# Editing a nanobody against 8-oxo-dGTP diphosphatase

The target is 8-oxo-dGTP diphosphatase from Bacillota.

Target sequence: MAAVEQAVFTTLCMVSDQAGRILVQERIGTAWDGLAFPGGHVESGESFVESVIREVWEETGYQIKTPSLCGIKQFSMENGGRYVILLFKSDRFEGHLQSSPEGRVFWLKRSRIKEYPLARDLDLMLELFESEDKSEFYYAPDGSCRLL

Starting nanobody, numbered sequentially along the chain: EVQLVESGGGLVQPGGSLRLSCAASGFDIEDYFVSWVRQAPGKGLEWIGRILGSYSPLYNPSLKSLVTISRDNSKNTLYLQMNSLRAEDTATYYCAKDKPYDPGIDDELLWLAYWGQGTTVTVSS

Here is the predicted structure of the unmutated complex.
């Protein structure tokens, strides 16, 4: 008999260009101050791919093409549900960059990212975005965590 | 039972170097985020950086040129190497282990549930 779990699904997307830059969002006055990637909650009835395309457009003005799923971050919420973050990447996009109420967006050389404060776990999630050897950033209920 | 014991503090001249140790018991430091934090006299807590497993440490950008975090898993011990110390680096230095994840927590310091007693570093001319 298979167990049924409640879950929250979200997305994050690393958008890159041909010059070794990644698109980052500087979040201020939020729970996760620091550099982050665009993303957000998956809406009811929405596919995961449609969700990440919509979130990137809403937050940056870019319409990304062919986003590729590259990993998952997941943890248990205190209420017993599971929080799932689907990690996408894309190097194809159209449109004009514009910031959103969530924060200023800009291109940053990938090599300079640690010169900035980073949103929680972004440094570890970069391993998933940039490596084919790992699929998951997993928090166990006891707070231990690892890349798998 | 989780315990963290810092050591290696003391008096050092400006420009000097010091290595602090954090001996952990009751958990394997490889499996959890473990942080260094400091508190200067009369000031609030300042997060220095953290490490998980064999992955590169993450540092507070304002302190990254001063410090290096490393570990020795065979001794279950975390280290903080500090260089080019200044009077403003005078503080009590703590290591701390994360508490179970809570998505409502939005500050690196709020994740820290198990703290050592601290070791005091005084940088004095």
């Amino acid at each position: 008999m298979a167990a049924v779990e409640q879950a929250v699904f979200t997305t994050l997307c690393m958008v890159s260009d041909q010059a070794g830059r990644i698109l980052v969002q500087e979040r201020i006055g939020t729970a996760w101050d620091g550099l982050a990637f665009p993303g957000g909650h998956v809406e009811s009835g929405e596919s995961f791919v449609e969700s990440v395309i919509r979130e990137v457009w809403e937050e940056t003005g870019y319409q990304i093409k062919t986003p590729s799923l590259c990993g998952i971050k997941q943890f248990s919420m205190e209420n017993g549900g599971r929080y799932v973050i689907l990690l996408f990447k894309s190097d194809r996009f159209e449109g004009h960059l514009q910031s959103s109420p969530e924060g200023r967006v800009f291109w940053l050389k990938r090599s300079r990212i640690k010169e900035y404060p980073l949103a929680r776990d972004l440094d570890l999630m970069l391993e998933l975005f940039e490596s084919e050897d790992k699929s998951e950033f997993y928090y166990a209920p006891d707070g231990s965590c690892r890349l798998l | 039972e989780v315990q963290l014991v810092e050591s290696g503090g003391g008096l050092v001249q400006p420009g000097g170097s010091l290595r602090l140790s954090c001996a952990a018991s009751g958990f394997d430091i490889e499996d959890y985020f473990v942080s260094w934090v400091r508190q200067a006299p009369g000031k609030g807590l300042e997060w220095i950086g953290r490490i998980l497993g064999s992955y590169s440490p993450l540092y507070n950008p304002s302190l990254k040129s001063l410090v290096t975090i490393s570990r020795d898993n065979s001794k279950n011990t975390l280290y903080l190497q500090m260089n080019s110390l200044r009077a403003e680096d005078t503080a009590t230095y703590y290591c701390a282990k994360d508490k179970p994840y809570d998505p409502g927590i939005d500050d690196e310091l709020l994740w820290l549930a198990y703290w050592g007693q601290g070791t005091t570093v005084t940088v004095s001319s």

None of these binders has been made or tested; all structures and binding effects are predictions.

## p.Tyr32Phe

In the binder's CDR1, Tyr32 rests against target Gly143 and Ser144. Is removing its hydroxyl expected to help, hurt or be neutral?

Prediction: It helps. Phe32 keeps those contacts and also reaches target Asp142. The slightly smaller side chain may sit more comfortably against this turn. The mutant becomes the parent sequence, the basis for further edits.

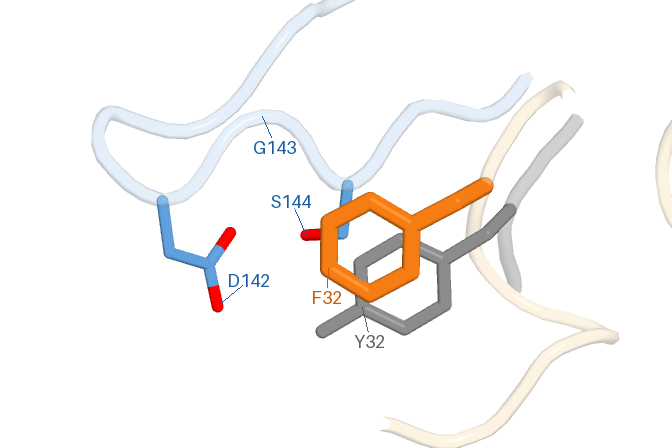
p.Tyr32Phe, with the old side chain gray, the new one orange, and target Asp142, Gly143 and Ser144 blue. These views use one predicted model apiece and draw its polar contacts as dashes; some don't hold up in repeat predictions, and the text doesn't count them.

## p.Tyr55Trp

Binder Tyr55, in CDR2, lies against target Leu124 and Leu147. Is modelled binding worse or better with tryptophan here?

Prediction: Far worse, so the parent sequence stays. No reliable binding position emerges. This leucine patch may need the particular shape and hydroxyl of tyrosine.

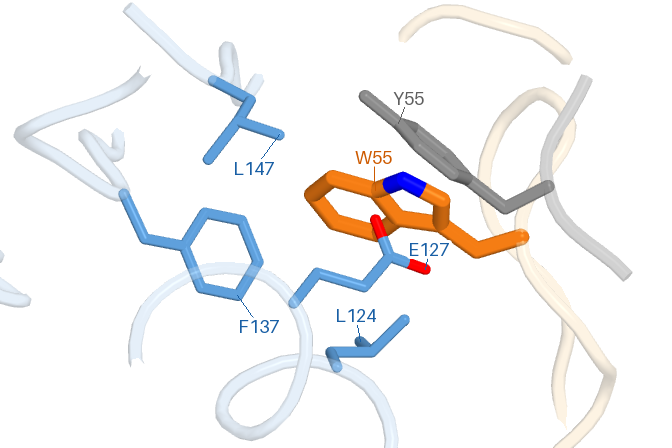
p.Tyr55Trp beside target Leu124, Glu127, Phe137 and Leu147.

## p.Asp102Lys/p.Leu109Lys

In the binder's CDR3, Asp102 hydrogen-bonds to target Tyr83, while Leu109 grazes target Ala31. Is a mutant with lysine at both sites expected to bind worse than the parent sequence?

Prediction: Yes, far worse, and it is dropped. Its placement is uncertain. The lost hydrogen bond or the added positive charge could be responsible.

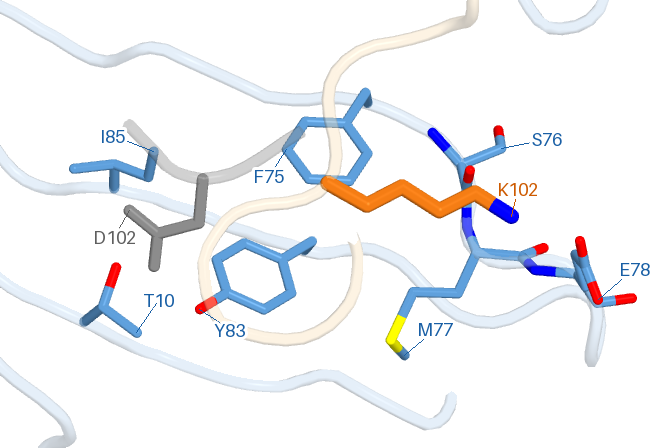
p.Asp102Lys near target Phe75, Glu78 and Tyr83.

## p.Arg50Tyr/p.Lys99Phe

Binder Arg50, in CDR2, forms a salt bridge with target Asp123, and Lys99, in CDR3, has a backbone hydrogen bond with target Arg120. What do aromatic replacements do to computed affinity?

Prediction: They lower it sharply and are discarded. The complex cannot be modelled with confidence. Losing the salt bridge is a plausible cause, though neither edit is tried alone.

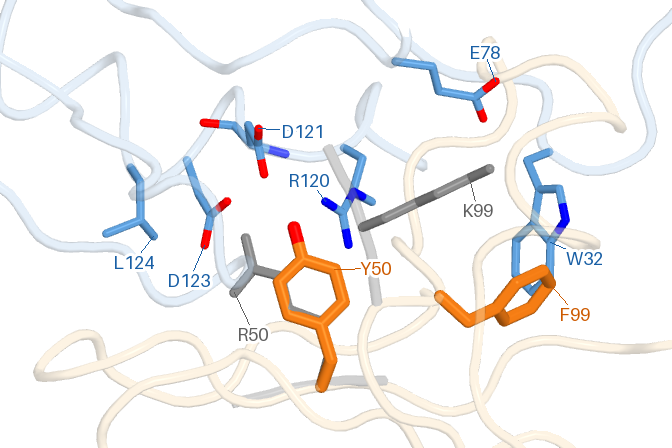
p.Arg50Tyr/p.Lys99Phe with target Arg120, Asp121 and Asp123.

## p.Tyr55Phe/p.Asp107Gly

Binder Tyr55 contacts target Leu124 and Leu147, whereas Asp107, in CDR3, has no consistent partner. How does this pair rate in the model: helpful, harmful or neutral?

Prediction: Very harmful, with no dependable bound structure, so neither edit is kept. The tyrosine hydroxyl may matter, or glycine may make CDR3 too flexible.

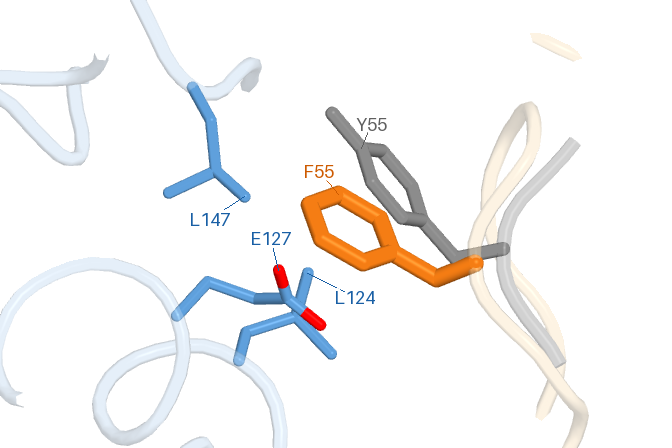
p.Tyr55Phe beside target Leu124, Glu127 and Leu147.

## p.Tyr55Phe/p.Tyr101Glu

The same edit beside the target's leucines now accompanies one at binder Tyr101, a CDR3 residue that has a backbone hydrogen bond with target Lys73. Is predicted binding worse or better?

Prediction: Much worse, and the parent sequence stands. The new contacts are unresolved. Suspicion falls on the shared Phe55, but replacing an aromatic ring with an acid could be damaging by itself.

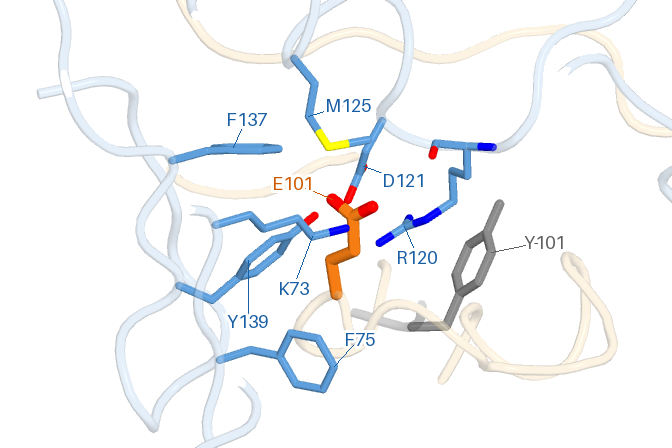
p.Tyr101Glu among target Lys73, Phe75, Arg120 and Tyr139.

## p.Asp98Tyr/p.Lys99Gln

Both of these CDR3 residues engage target Arg120, Asp98 by a salt bridge and Lys99 by a backbone hydrogen bond. Is the mutant predicted to be a weaker binder than the parent sequence?

Prediction: Yes, it is weaker and is set aside. It has no clear position on the target. Removing the charges at the base of CDR3 may cost the loop an anchor.

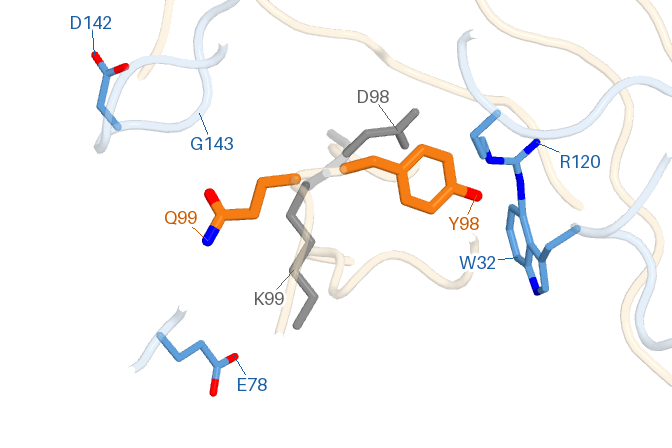
p.Asp98Tyr/p.Lys99Gln near target Trp32, Arg120 and Asp142.

## p.Tyr101Gly/p.Asp107Leu

Binder Tyr101 has its backbone hydrogen bond with target Lys73, and binder Asp107 makes no lasting contact. What do glycine and leucine do to expected affinity?

Prediction: They lower it, and neither is retained. No trustworthy arrangement is available to explain why, though glycine at 101 removes a large surface and may loosen the loop.

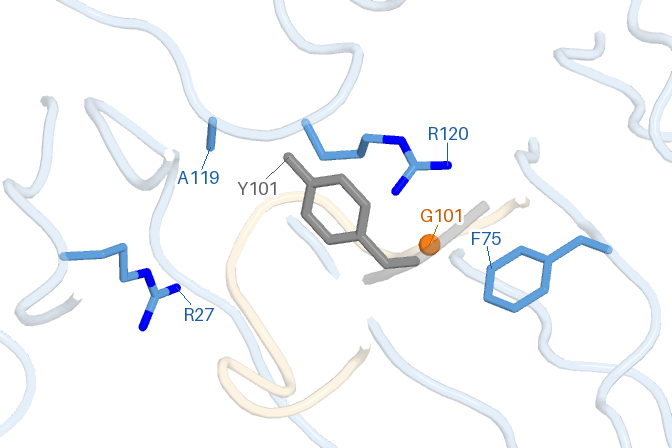
p.Tyr101Gly with target Arg27, Phe75, Ala119 and Arg120.

## p.Phe33Trp/p.Tyr101Asn

Binder Phe33, in CDR1, nestles among target Leu124, Phe137, Tyr139 and Cys145, while binder Tyr101 hydrogen-bonds with target Lys73. Are these edits predicted to help, hurt or be neutral?

Prediction: They hurt badly and are dropped. The binder finds no convincing fit. Tryptophan may overfill the hydrophobic patch, although losing Tyr101 could also account for the result.

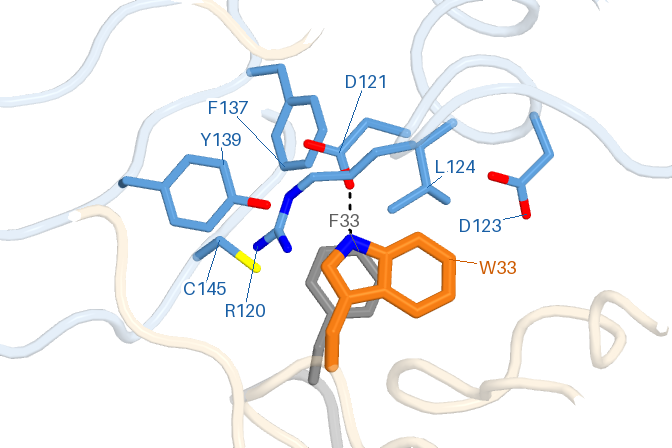
p.Phe33Trp among target Leu124, Phe137, Tyr139 and Cys145.

## p.Asp106Glu/p.Asp107Ser

In the binder's CDR3, Asp106 only brushes target Arg27, and Asp107 has no regular partner. Is computed binding worse or better with glutamate and serine?

Prediction: Better, and both edits join the parent sequence. Glu106 rests on target Ala31, and their backbones form a hydrogen bond, while Ser107 remains free. The loop may settle differently because of either edit.

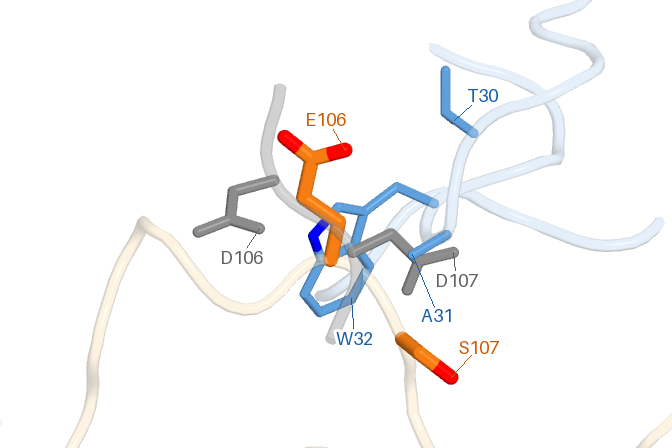
p.Asp106Glu/p.Asp107Ser beside target Thr30, Ala31 and Trp32.

## p.Ser56Val/p.Pro100Leu

Binder Ser56, in CDR2, lightly contacts target Lys114 and Asp123. Binder Pro100, in CDR3, skims target Pro141, Asp142 and Gly143. Does this more hydrophobic mutant bind worse than the parent sequence in the model?

Prediction: Yes, far worse, so it is discarded. Its binding geometry is uncertain, and such faint original contacts explain little. Proline may be holding CDR3 in a useful shape.

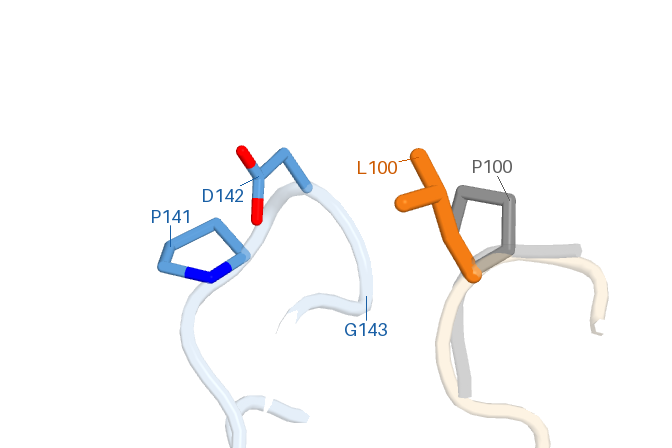
p.Pro100Leu beside target Pro141, Asp142 and Gly143.

## p.Asp98Arg/p.Gly104Arg

Binder Asp98 pairs with target Arg120, while Gly104, also in CDR3, has no stable contact. What does arginine at both sites do to predicted affinity?

Prediction: It raises it greatly, and both edits are carried forward. Arg98 forms a salt bridge with target Asp121, and Arg104 with target Glu78. Binder Tyr101 gains a hydrogen bond to target Arg120, binder Ile105 gains a backbone hydrogen bond there too, and binder Glu108 meets target Trp32. Pairing with the target's acids probably reseats the loop, though each arginine's share is unknown.

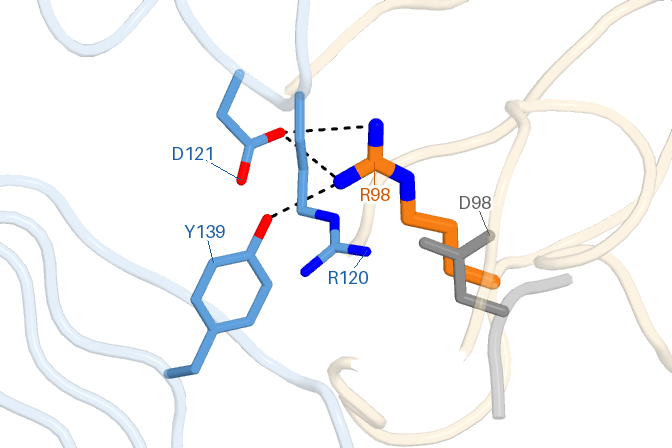
p.Asp98Arg with target Arg120, Asp121 and Tyr139.

## p.Asp31Tyr/p.Pro103Ile

Binder Asp31, in CDR1, hydrogen-bonds backbone to backbone with target Cys145. Binder Pro103, in CDR3, touches target Phe75 and has a backbone hydrogen bond with target Arg120. Are larger side chains expected to help, hurt or be neutral?

Prediction: They help, giving a new parent sequence. The old contacts persist, while Tyr31 adds packing against target Arg146 and Ile103 against target Tyr83. Either or both may help by burying more surface.

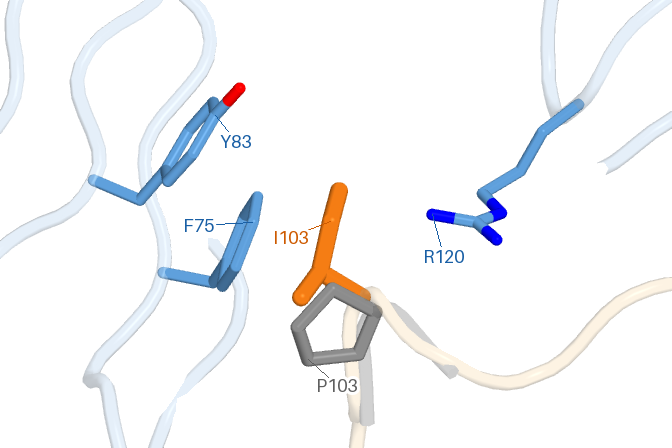
p.Pro103Ile with target Phe75, Tyr83 and Arg120.

## p.Glu106Val/p.Trp111Asp

In the binder's CDR3, Glu106 sits on target Ala31, and Trp111 lies against target Trp32, Arg120 and Tyr139. Is modelled binding worse or better with valine and aspartate?

Prediction: Neither; it is about the same, and the parent sequence stays. Val106 still touches target Ala31. Asp111 keeps contact with target Trp32 and forms a salt bridge with target Arg120, which loses its hydrogen bonds with binder Tyr101, Ile103 and Ile105. The gains and losses may cancel.

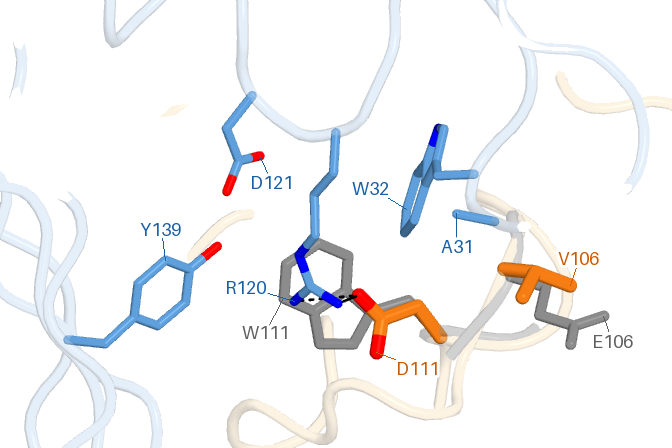
p.Glu106Val/p.Trp111Asp near target Ala31, Trp32, Arg120 and Tyr139.

## p.Asp102Trp/p.Glu106Tyr

Binder Asp102 now lies near the like charge of target Glu78, and binder Glu106 contacts target Ala31. Is the aromatic mutant expected to bind worse than the parent sequence?

Prediction: Yes, it binds worse and is not kept. Trp102 meets target Lys73, Phe75, Arg120 and Tyr139, and Tyr106 meets target Ala119 and Arg120. However, binder Leu58 loses target Lys114, and framework Pro61 loses target Glu115 and Tyr116. The bulky rings may tilt the binder away from that edge.

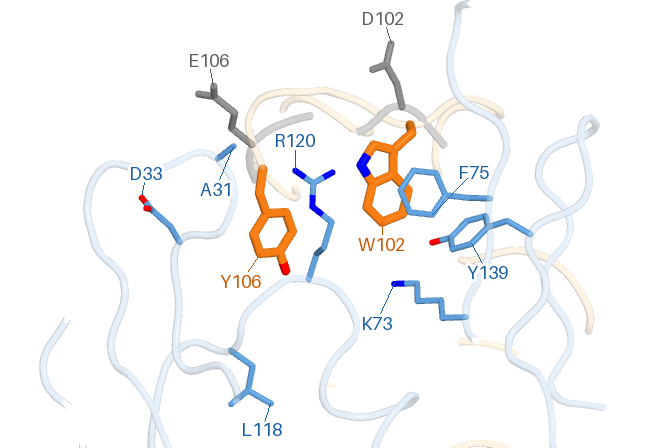
p.Asp102Trp/p.Glu106Tyr among target Ala31, Lys73, Phe75, Arg120 and Tyr139.

## p.Arg98Val/p.Trp111Lys

Binder Arg98 pairs with target Asp121 and hydrogen-bonds to target Tyr139, while binder Trp111 covers target Trp32, Arg120 and Tyr139. What do these edits do to computed affinity?

Prediction: They lower it steeply and are dropped. Val98 scarcely reaches target Gly143, and Lys111 puts positive charge beside target Arg120. Binder Arg50 loses its bridge to target Asp121, and binder Tyr101 and Ile103 lose their hydrogen bonds with target Arg120. Lost charge pairing and new repulsion are both likely contributors.

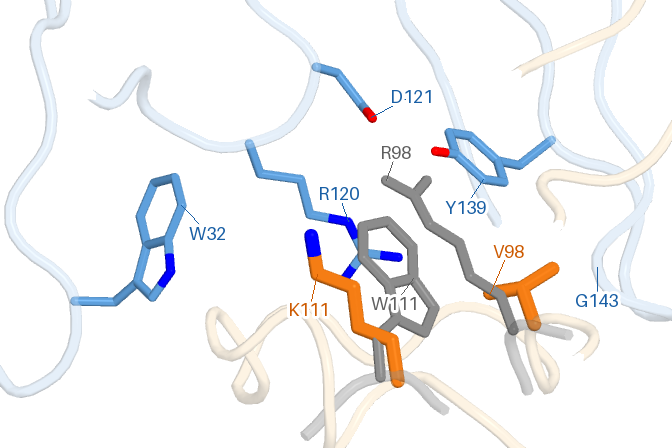
p.Arg98Val/p.Trp111Lys with target Trp32, Arg120, Asp121 and Gly143.

## p.Leu52Tyr/p.Tyr101Trp

Binder Leu52, in CDR2, touches target Cys145. Binder Tyr101 sits among target Lys73, Phe75, Arg120 and Tyr139, hydrogen-bonding to the lysine and arginine. Is enlarging both predicted to help, hurt or be neutral?

Prediction: It hurts, and the parent sequence stands. Tyr52 adds contact with target Leu124 and a hydrogen bond to the backbone of target Cys145. Trp101 keeps most of the packing but loses the tyrosine's hydrogen bonds, and binder Tyr31, Phe32 and Arg98 also shed contacts. These losses may outweigh the gains.

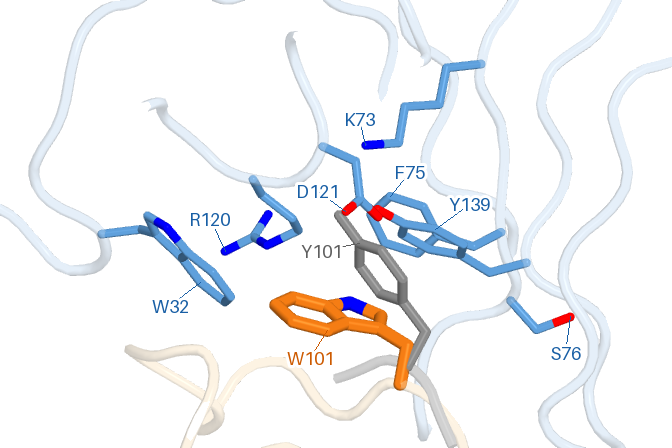
p.Tyr101Trp among target Lys73, Phe75, Arg120 and Tyr139.

## p.Phe32Asn

Binder Phe32 lies along target Asp142, Gly143 and Ser144. Is expected binding worse or better with a small polar residue here?

Prediction: Neither; it is essentially unchanged, and Phe32 is retained. Asn32 touches only target Ser144, while binder Leu52 gains contact with target Leu124. An aromatic ring appears dispensable at this position.

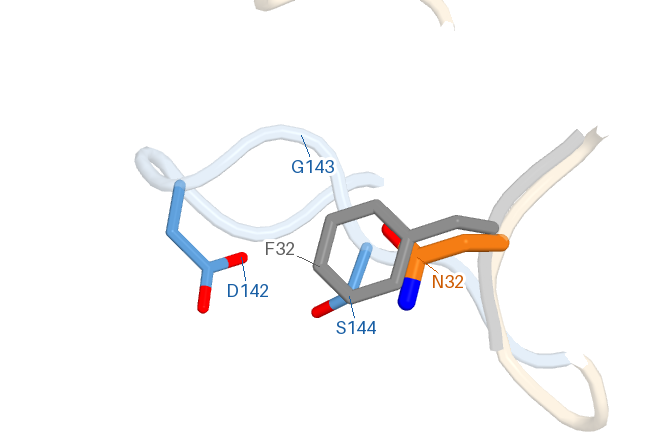
p.Phe32Asn beside target Asp142, Gly143 and Ser144.

## What this target wants from a binder

The best design carries p.Asp31Tyr/p.Tyr32Phe/p.Asp98Arg/p.Pro103Ile/p.Gly104Arg/p.Asp106Glu/p.Asp107Ser. It is predicted to bind far better than the starting nanobody, with a confidently modelled interface.

Final sequence: EVQLVESGGGLVQPGGSLRLSCAASGFDIEYFFVSWVRQAPGKGLEWIGRILGSYSPLYNPSLKSLVTISRDNSKNTLYLQMNSLRAEDTATYYCAKRKPYDIRIESELLWLAYWGQGTTVTVSS

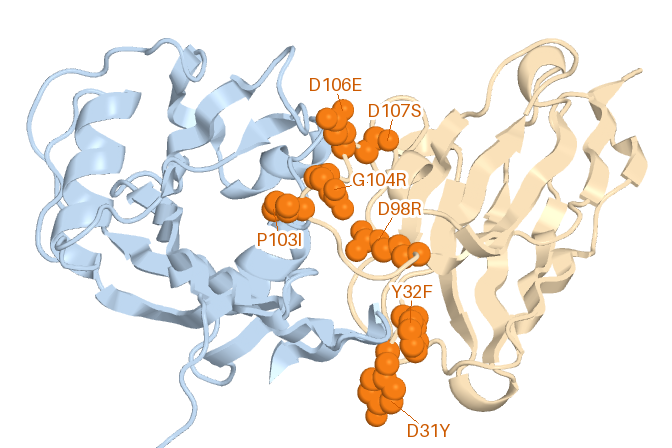
The final complex, with the target pale blue, the binder pale orange and side chains that differ from the start as orange spheres.

The predictions favor arginines facing the target's acids: binder Arg50 with target Asp121 and Asp123, Arg98 with target Asp121, and Arg104 with target Glu78. Around target Arg120, they favor tyrosine at binder position 101, which both packs and hydrogen-bonds, supported by backbone hydrogen bonds at 103 and 105.

They also favor keeping binder Phe33 and Tyr55 on the hydrophobic patch around target Leu124. Binder Tyr31 and Ile103, introduced together, extend the packing while preserving backbone bonds. There is more latitude at binder position 32, which accepts phenylalanine or asparagine, and at 106 and 111, which tolerate valine and aspartate as a pair.

The clearest edit to avoid is tryptophan at binder position 55. Combined edits suggest further cautions for the binder: avoid larger rings at 33 and 101, uncharged residues at 50 and 98, lysine at 111, and the loss of Pro100 or the Tyr55 hydroxyl. Added bulk can create local contacts and still lower predicted affinity when contacts elsewhere are lost.